# Minibinder variants against RNA pyrophosphohydrolase

## Target and binding site

The target is RNA pyrophosphohydrolase, a bacterial enzyme that removes phosphates from the 5′ end of RNA. The binding site combines a helical patch of aromatic and basic residues with the proline-rich tail near the C terminus.

Target sequence: MIDDDGYRPNVGIVICNRQGEVLWARRYGQHSWQFPQGGINPGETPEQAMYRELFEEVGLNKKDVRILASTRNWLRYKLPKRLVRWDTKPVCIGQKQRWFLLQLMCNEADINMQRSSTPEFDGWRWVSYWYPVRQVVSFKRDVYRRVMKEFAPTVMPVQEAAPPRVPPAYRRKRG

Starting binder, 72 residues: SYFKSDEEEFRYILSLVKKYARKYGIAGYFDEETLENYADYFQFSTDAEEPEEYDRYVDAYFSRLAERYRRR

A model of the two together, with the target as the first chain:
């Protein structure tokens, strides 16, 4: 599973509603929150792994969602050194992820994070689109920012979500 | 470069969001969570990096936003 560079292949899932909010999940028994994610098994495509993880962690089937976008390239993060198990072979130094943007197509009451006997999550809520980038654990933050920037045009069409333009600005001249 | 951390940058932008929501008379329409959502938007969706860029950005944005609330 771990590649020659020490990265474990993984998928991440951003589920949005029609208001442009995203599903944010609390890890079971913890105060930490994240998007659903999970490892890619041998022989799986990233999309196959995504649907398996969607069912296992969120309790939703393929018919309950619509894929709006997916990332084309691997996005990598390294684990903090204190979390790396240096005495195992092969050593895993981080994860490489493919990400999927899904639109929820069913009633949110159909979300079921208790389907597994060992659930990954014990709660969830809708949050503002950018909120996860600020809240996620620091070593995942760069990946989250890149994912959310890539998906933003799909969730926030230009006419409705046009950001303020940065005015031209000239730095002070100082010697 | 201008901020020691993402949290310091967030707090600065949030202070601007509150400042300009108050300046343009629309602070009463927003709870704290909504103001924080605006700060997250400015921090992560724009290319701004310097305090002065954020100030101009937030000012202009809330000026336009306020026109929508002042009509009724």

All structures here are predictions, and every effect on binding is computed from the modelled interface rather than measured.

In the starting design, binder helix 2 lays Asp40, Tyr41, Phe44 and Ser45 against target Trp130. Binder Asp6, Asp40 and Asp47 form salt bridges with target Arg141, Arg134 and Lys149, respectively, while binder Tyr41 and Tyr61 touch target Pro164. Each mutant is built from and compared with the working design, the best binder up to that point. All substitutions are in the binder.

## The patch around target Trp130 and Arg134

Changing Phe10 to Tyr in helix 1 is predicted to impair binding. Phe10 rests against target Arg134, whereas the mutant has no reliable placement on the target. The added hydroxyl may be awkward to accommodate at this contact. The starting sequence remains the working design.

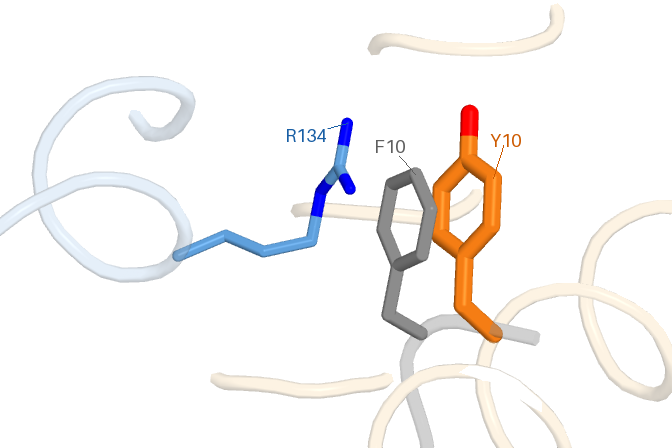
Phe10 to Tyr beside target Arg134, with the old side chain in gray, the new one in orange and the target residue in blue. Here and below, any dashes link polar atoms that lie close in one sampled model; a bond that most other predictions lack is treated as absent in the text.

The mutant combining Phe44 to Met and Ser45 to Met, both in helix 2, is far less likely to bind, by the model. Phe44 lies against target Trp130, Val133 and Arg134, with Ser45 also on Trp130, and the mutant yields no dependable complex. Trading a flat ring for a flexible chain could loosen the packing, and added bulk at position 45 could crowd it.

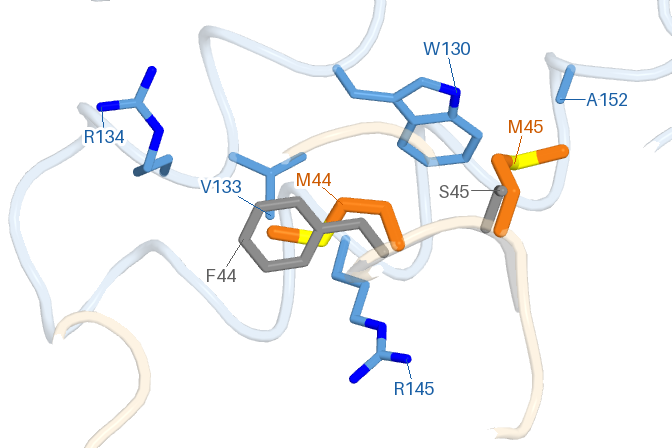
Phe44 to Met and Ser45 to Met, overlaid on the earlier pose near target Trp130, Val133 and Arg134.

Asp40 to Asn in helix 2, with Arg56 to Leu in helix 3, gives a much poorer predicted binder that the model cannot dock with confidence. Asp40 touches target Trp130 and pairs with target Arg134, while Arg56 has no stable target contact. Asparagine keeps the shape of aspartate but lacks its charge, so the lost salt bridge is the likelier cause, though it is not tested separately.

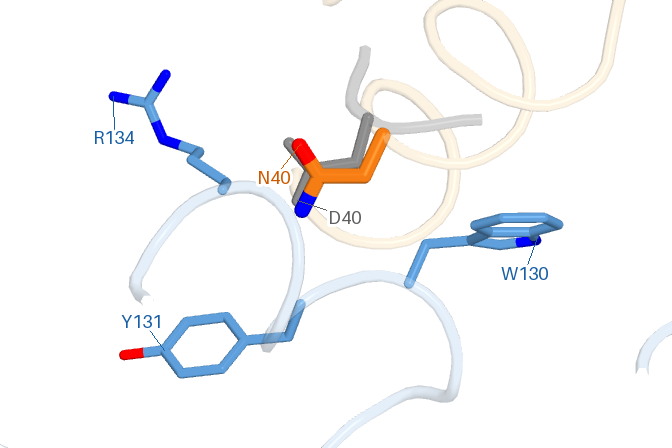
Asp40 to Asn beside target Trp130, Tyr131 and Arg134.

Together, Phe42 to Trp and Phe44 to Arg in helix 2 are predicted to impair binding severely. Phe42 makes no lasting contact with the target, but Phe44 sits in the middle of the patch. The mutant's position is uncertain. Arginine would plausibly be repelled by target Arg134, and the larger ring at position 42 might disturb the binder's own packing.

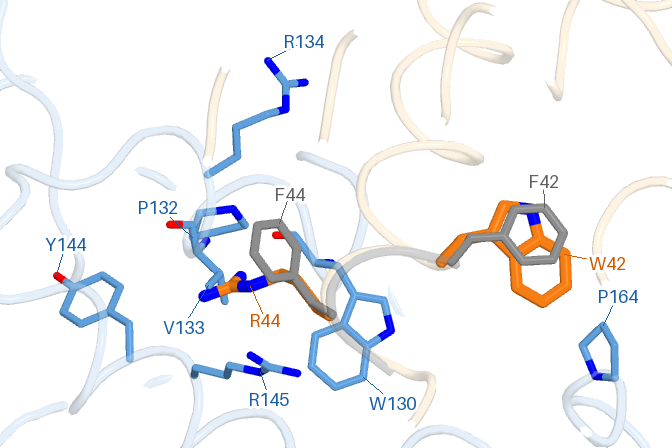
Phe42 to Trp and Phe44 to Arg, overlaid on the earlier pose with target Trp130, Val133, Arg134 and Arg145.

With Asp47 to Lys in the loop after helix 2 and Tyr57 to Gln in helix 3, the mutant is a much poorer predicted binder. No trustworthy complex emerges. Lysine puts a positive charge where Asp47 pairs with target Lys149. Tyr57 has no consistent target contact, but losing its ring could weaken the binder's fold, so either substitution may be responsible.

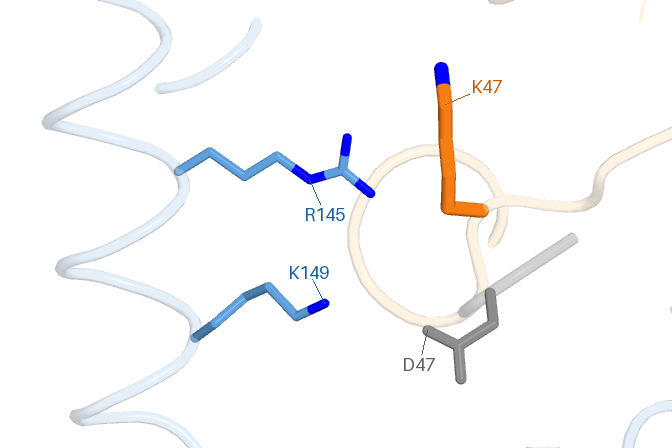
Asp47 to Lys, overlaid on the earlier pose near target Arg145 and Lys149.

Asp40 to Trp plus Tyr41 to Trp makes binding far less likely, by the model. The original helix 2 residues both touch target Trp130, with Asp40 also engaging target Arg134 and Tyr41 reaching target Pro164. The mutant cannot be placed reliably, perhaps because it gives up a salt bridge while forcing larger rings into a close fit.

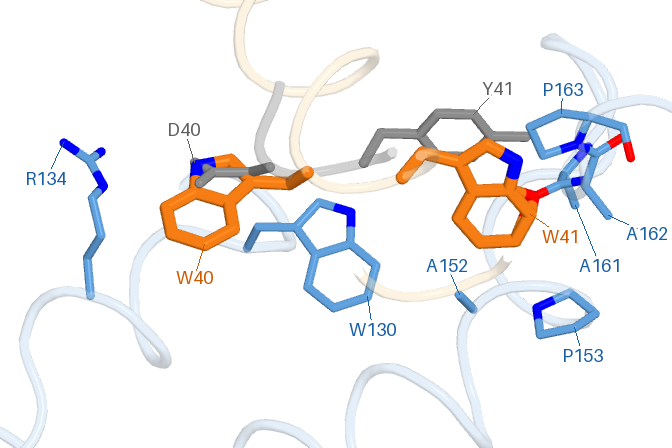
Asp40 to Trp and Tyr41 to Trp with target Trp130, Arg134 and Ala161 through Pro163.

## The end of helix 2 and neighboring contacts

Ser45 to Gly, at the end of helix 2, is predicted to improve binding. Serine packs against target Trp130, whereas glycine only grazes it, and the binder settles in a different position. Removing the side chain may let the rest of the helix fit more comfortably against the indole ring. This mutant becomes the working design.

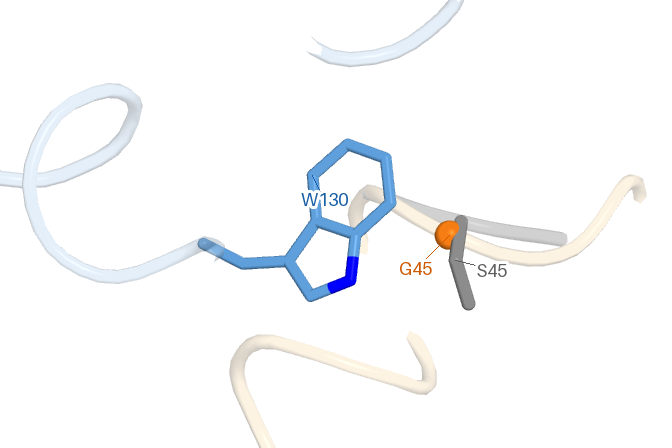
Ser45 to Gly beside target Trp130, with the old binder overlaid on the new pose.

Gly45 to Ser, with Arg72 to Thr at the C terminus, gives a poorer predicted binder. Serine regains its contact with target Trp130 and the binder moves again, while neither residue at position 72 holds on to the target. The result agrees with the previous comparison: more contact at position 45 need not mean a better fit. Gly45 stays.

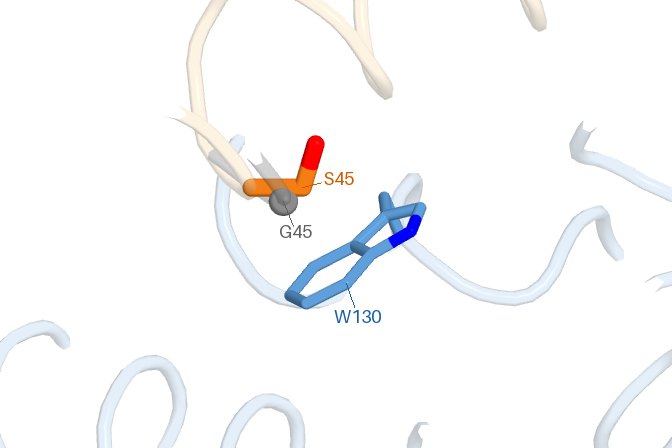
Gly45 to Ser beside target Trp130.

The mutant carrying Phe10 to Ala and Arg72 to Lys is less likely to bind, by the model. Alanine loses the helix 1 contact with target Arg134, and the binder shifts. Position 72 keeps its charge and still lacks a stable contact, so the missing ring is the more plausible explanation.

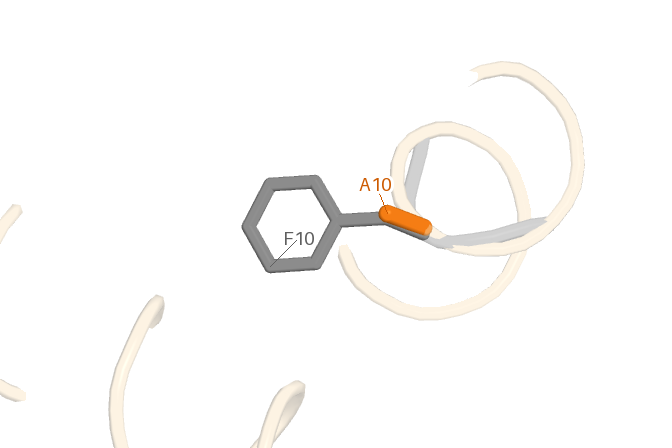
Phe10 to Ala, with the old binder overlaid on the new pose.

Phe44 to Ile on its own is predicted to impair binding greatly. In the working design the ring touches target Trp130, Val133, Arg134 and Arg145, while the mutant has no convincing bound arrangement. Hydrophobicity alone appears insufficient, since a short, branched side chain cannot supply the reach and flat face of phenylalanine.

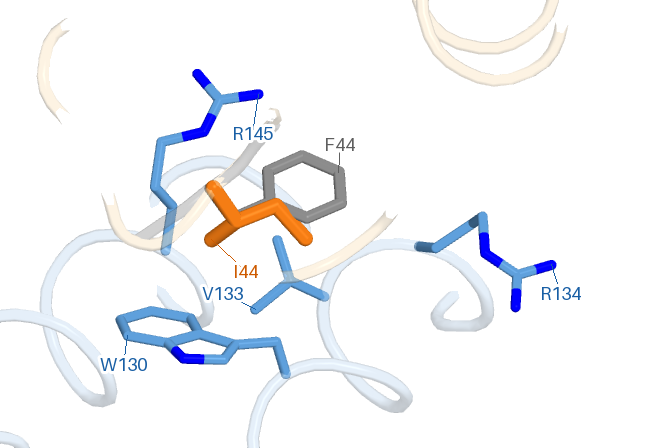
Phe44 to Ile, overlaid on the earlier pose among target Trp130, Val133, Arg134 and Arg145.

Pairing Asp40 to Arg with Arg72 to Glu produces a far poorer predicted binder, whose placement is unresolved. Both substitutions reverse a charge, but only Asp40 has a steady partner on the target. An arginine there would face target Arg134, probably turning attraction into repulsion.

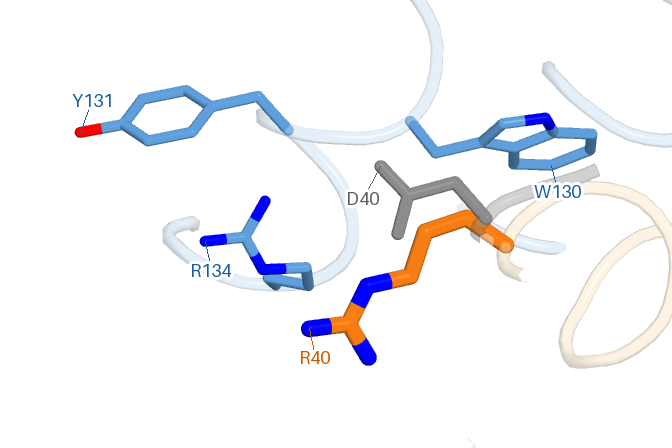
Asp40 to Arg beside target Trp130, Tyr131 and Arg134.

Asp47 to Ser leaves predicted binding about the same. In this working design, the loop aspartate no longer holds its starting salt bridge to target Lys149, and serine makes no stable contact either. The binder shifts, but there seems to be little to lose at this position. Asp47 is retained.

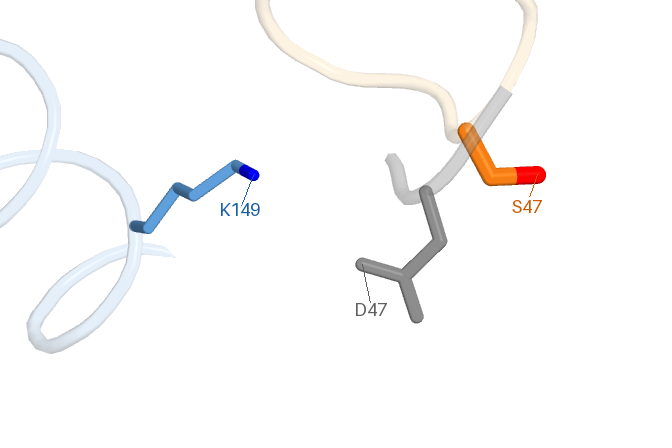
Asp47 to Ser near target Lys149.

## The proline-rich tail and adjoining patch

Tyr38 to Phe in helix 2, together with Tyr57 to Leu in helix 3, gives a better predicted binder. Neither position touches the target consistently before or after, so their contacts do not explain the gain. The binder repositions, and its loop residue Tyr29 meets target Arg172. Altered packing within the binder is one possible cause. Both substitutions enter the working design.

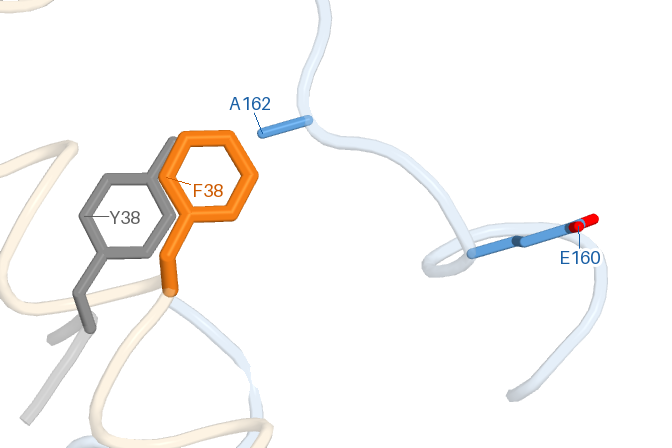
Tyr38 to Phe near target Glu160 and Ala162.

Asn37 to Ala in helix 2 and Arg72 to Gln are jointly predicted to improve binding. Asn37 lies against target Ser128, whereas the small, nonpolar alanine meets target Pro164. Unlike the arginine, Gln72 rests on target Ala169 and hydrogen bonds to its backbone. Binder Phe44 and Thr46 also gain backbone hydrogen bonds to target Arg145, although Phe44 stops packing against that residue. Either substitution could contribute, and both are carried forward.

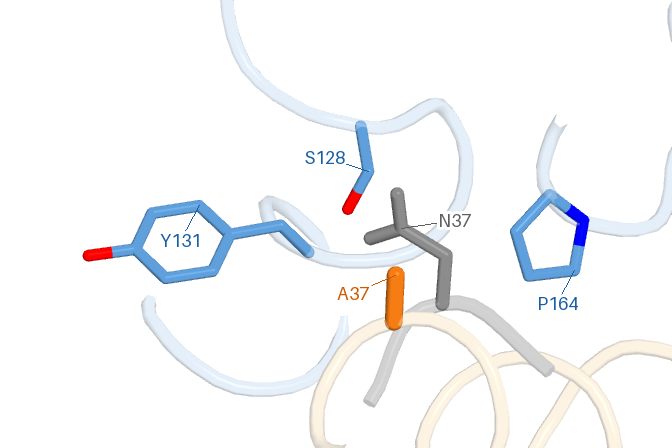
Asn37 to Ala with target Ser128, Tyr131 and Pro164.

Phe38 to Trp makes the mutant less likely to bind, by the model. Phe38 now sits on target Pro164, but tryptophan meets Pro163 instead and the binder shifts. Binder Tyr29 loses target Ala169, binder Leu65 loses target Val166, and binder Tyr69 loses its hydrogen bond to the backbone of target Pro167. The larger ring seems to put the tail out of register, and Phe38 is kept.

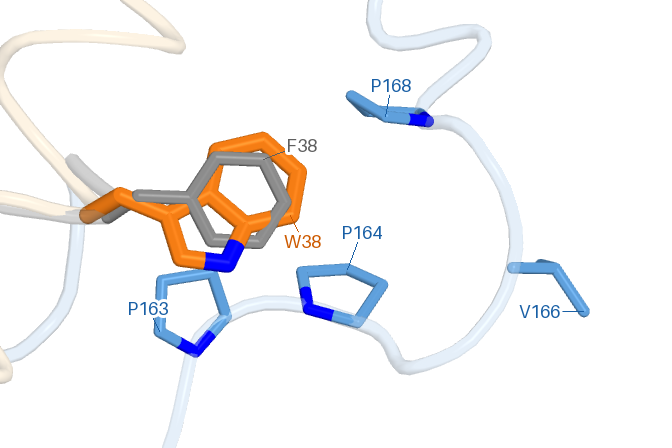
Phe38 to Trp with target Pro163, Pro164, Val166 and Pro168.

In helix 3, Leu65 to Asp yields a poorer predicted binder. Leucine makes a hydrophobic contact with target Val166 that the shorter, charged aspartate does not. As the binder moves, its Tyr29, Phe30 and Phe38 lose target Ala169, Pro167 and Pro164, respectively. This suggests that Leu65 helps hold a longer stretch of the tail in place.

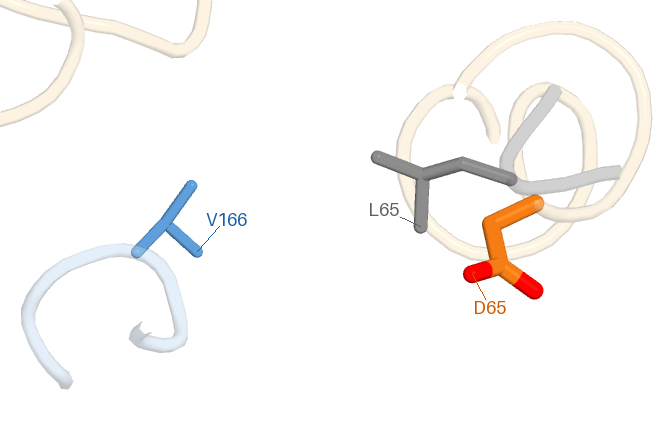
Leu65 to Asp beside target Val166.

Asp40 to Phe is predicted to impair binding sharply. Aspartate still touches target Trp130 and pairs with target Arg134, and with phenylalanine the model finds no credible complex. Because this substitution is made alone, it ties the loss to position 40, where an aromatic ring apparently cannot stand in for a small acidic side chain.

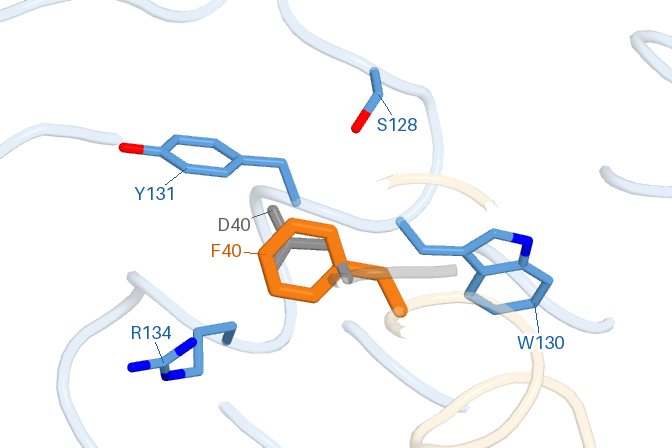
Asp40 to Phe among target Ser128, Trp130, Tyr131 and Arg134.

Combining Phe10 to Tyr in helix 1 with Tyr69 to Ile in helix 3 gives a poorer predicted binder. Tyr10 keeps the contact with target Arg134. Ile69, however, loses the tyrosine's packing against target Pro167 and Ala169 and its hydrogen bond to the Pro167 backbone. The binder shifts, and its Tyr29, Phe30 and Ala37 also lose their tail contacts. These losses point to position 69, but Phe10 to Tyr is unfavorable alone in the starting design and may contribute.

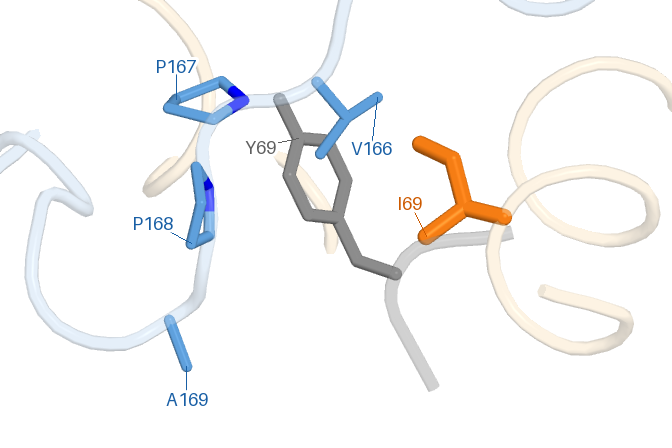
Tyr69 to Ile beside target Val166, Pro167, Pro168 and Ala169.

## The whole interface

The best design of the series carries Asn37 to Ala, Tyr38 to Phe, Ser45 to Gly, Tyr57 to Leu and Arg72 to Gln. It is a far better predicted binder than the starting design, and its interface is modelled with confidence.

Final sequence: SYFKSDEEEFRYILSLVKKYARKYGIAGYFDEETLEAFADYFQFGTDAEEPEEYDRLVDAYFSRLAERYRRQ

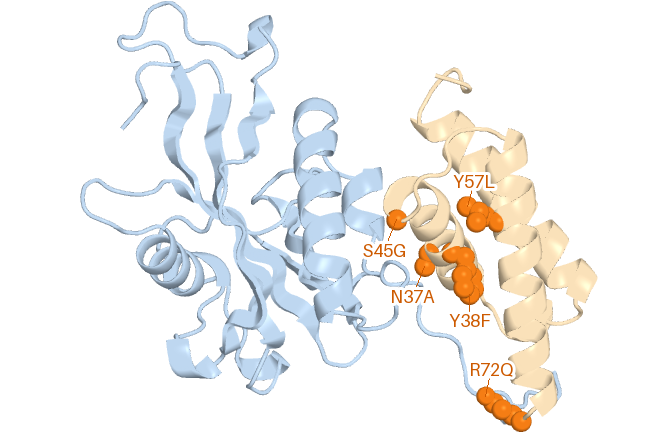
The final complex, with the target in pale blue, the binder in pale orange and the side chains that differ from the start as orange spheres.

At the helical patch, the predictions favor a small acidic residue at binder position 40 to pair with target Arg134, phenylalanine at 44 against target Trp130 and Val133, glycine at 45, and phenylalanine at 10. Around this center, binder Asp6, Glu36 and Asp47 complement target Arg141, Arg134 and Lys149. Asp6 and Glu36 are untested, and Asp47 can be replaced by serine in a design where its salt bridge is absent.

Along the target's tail, the predictions favor nonpolar and aromatic surfaces. Binder Phe30, Ala37, Phe38, Tyr41 and Tyr61 meet the prolines, binder Leu65 covers target Val166, and binder Tyr69 and Gln72 hydrogen bond to the tail's backbone. The gains at positions 37, 38, 57 and 72 come from paired substitutions, so their individual shares are unknown.

The changes to avoid, by the model, are losing the negative charge at 40, replacing the ring at 44, adding a side chain at 45, enlarging 38 to tryptophan and putting aspartate at 65. Tyrosine at 10 is also disfavored, as, probably, is removing the ring at 10 or 69.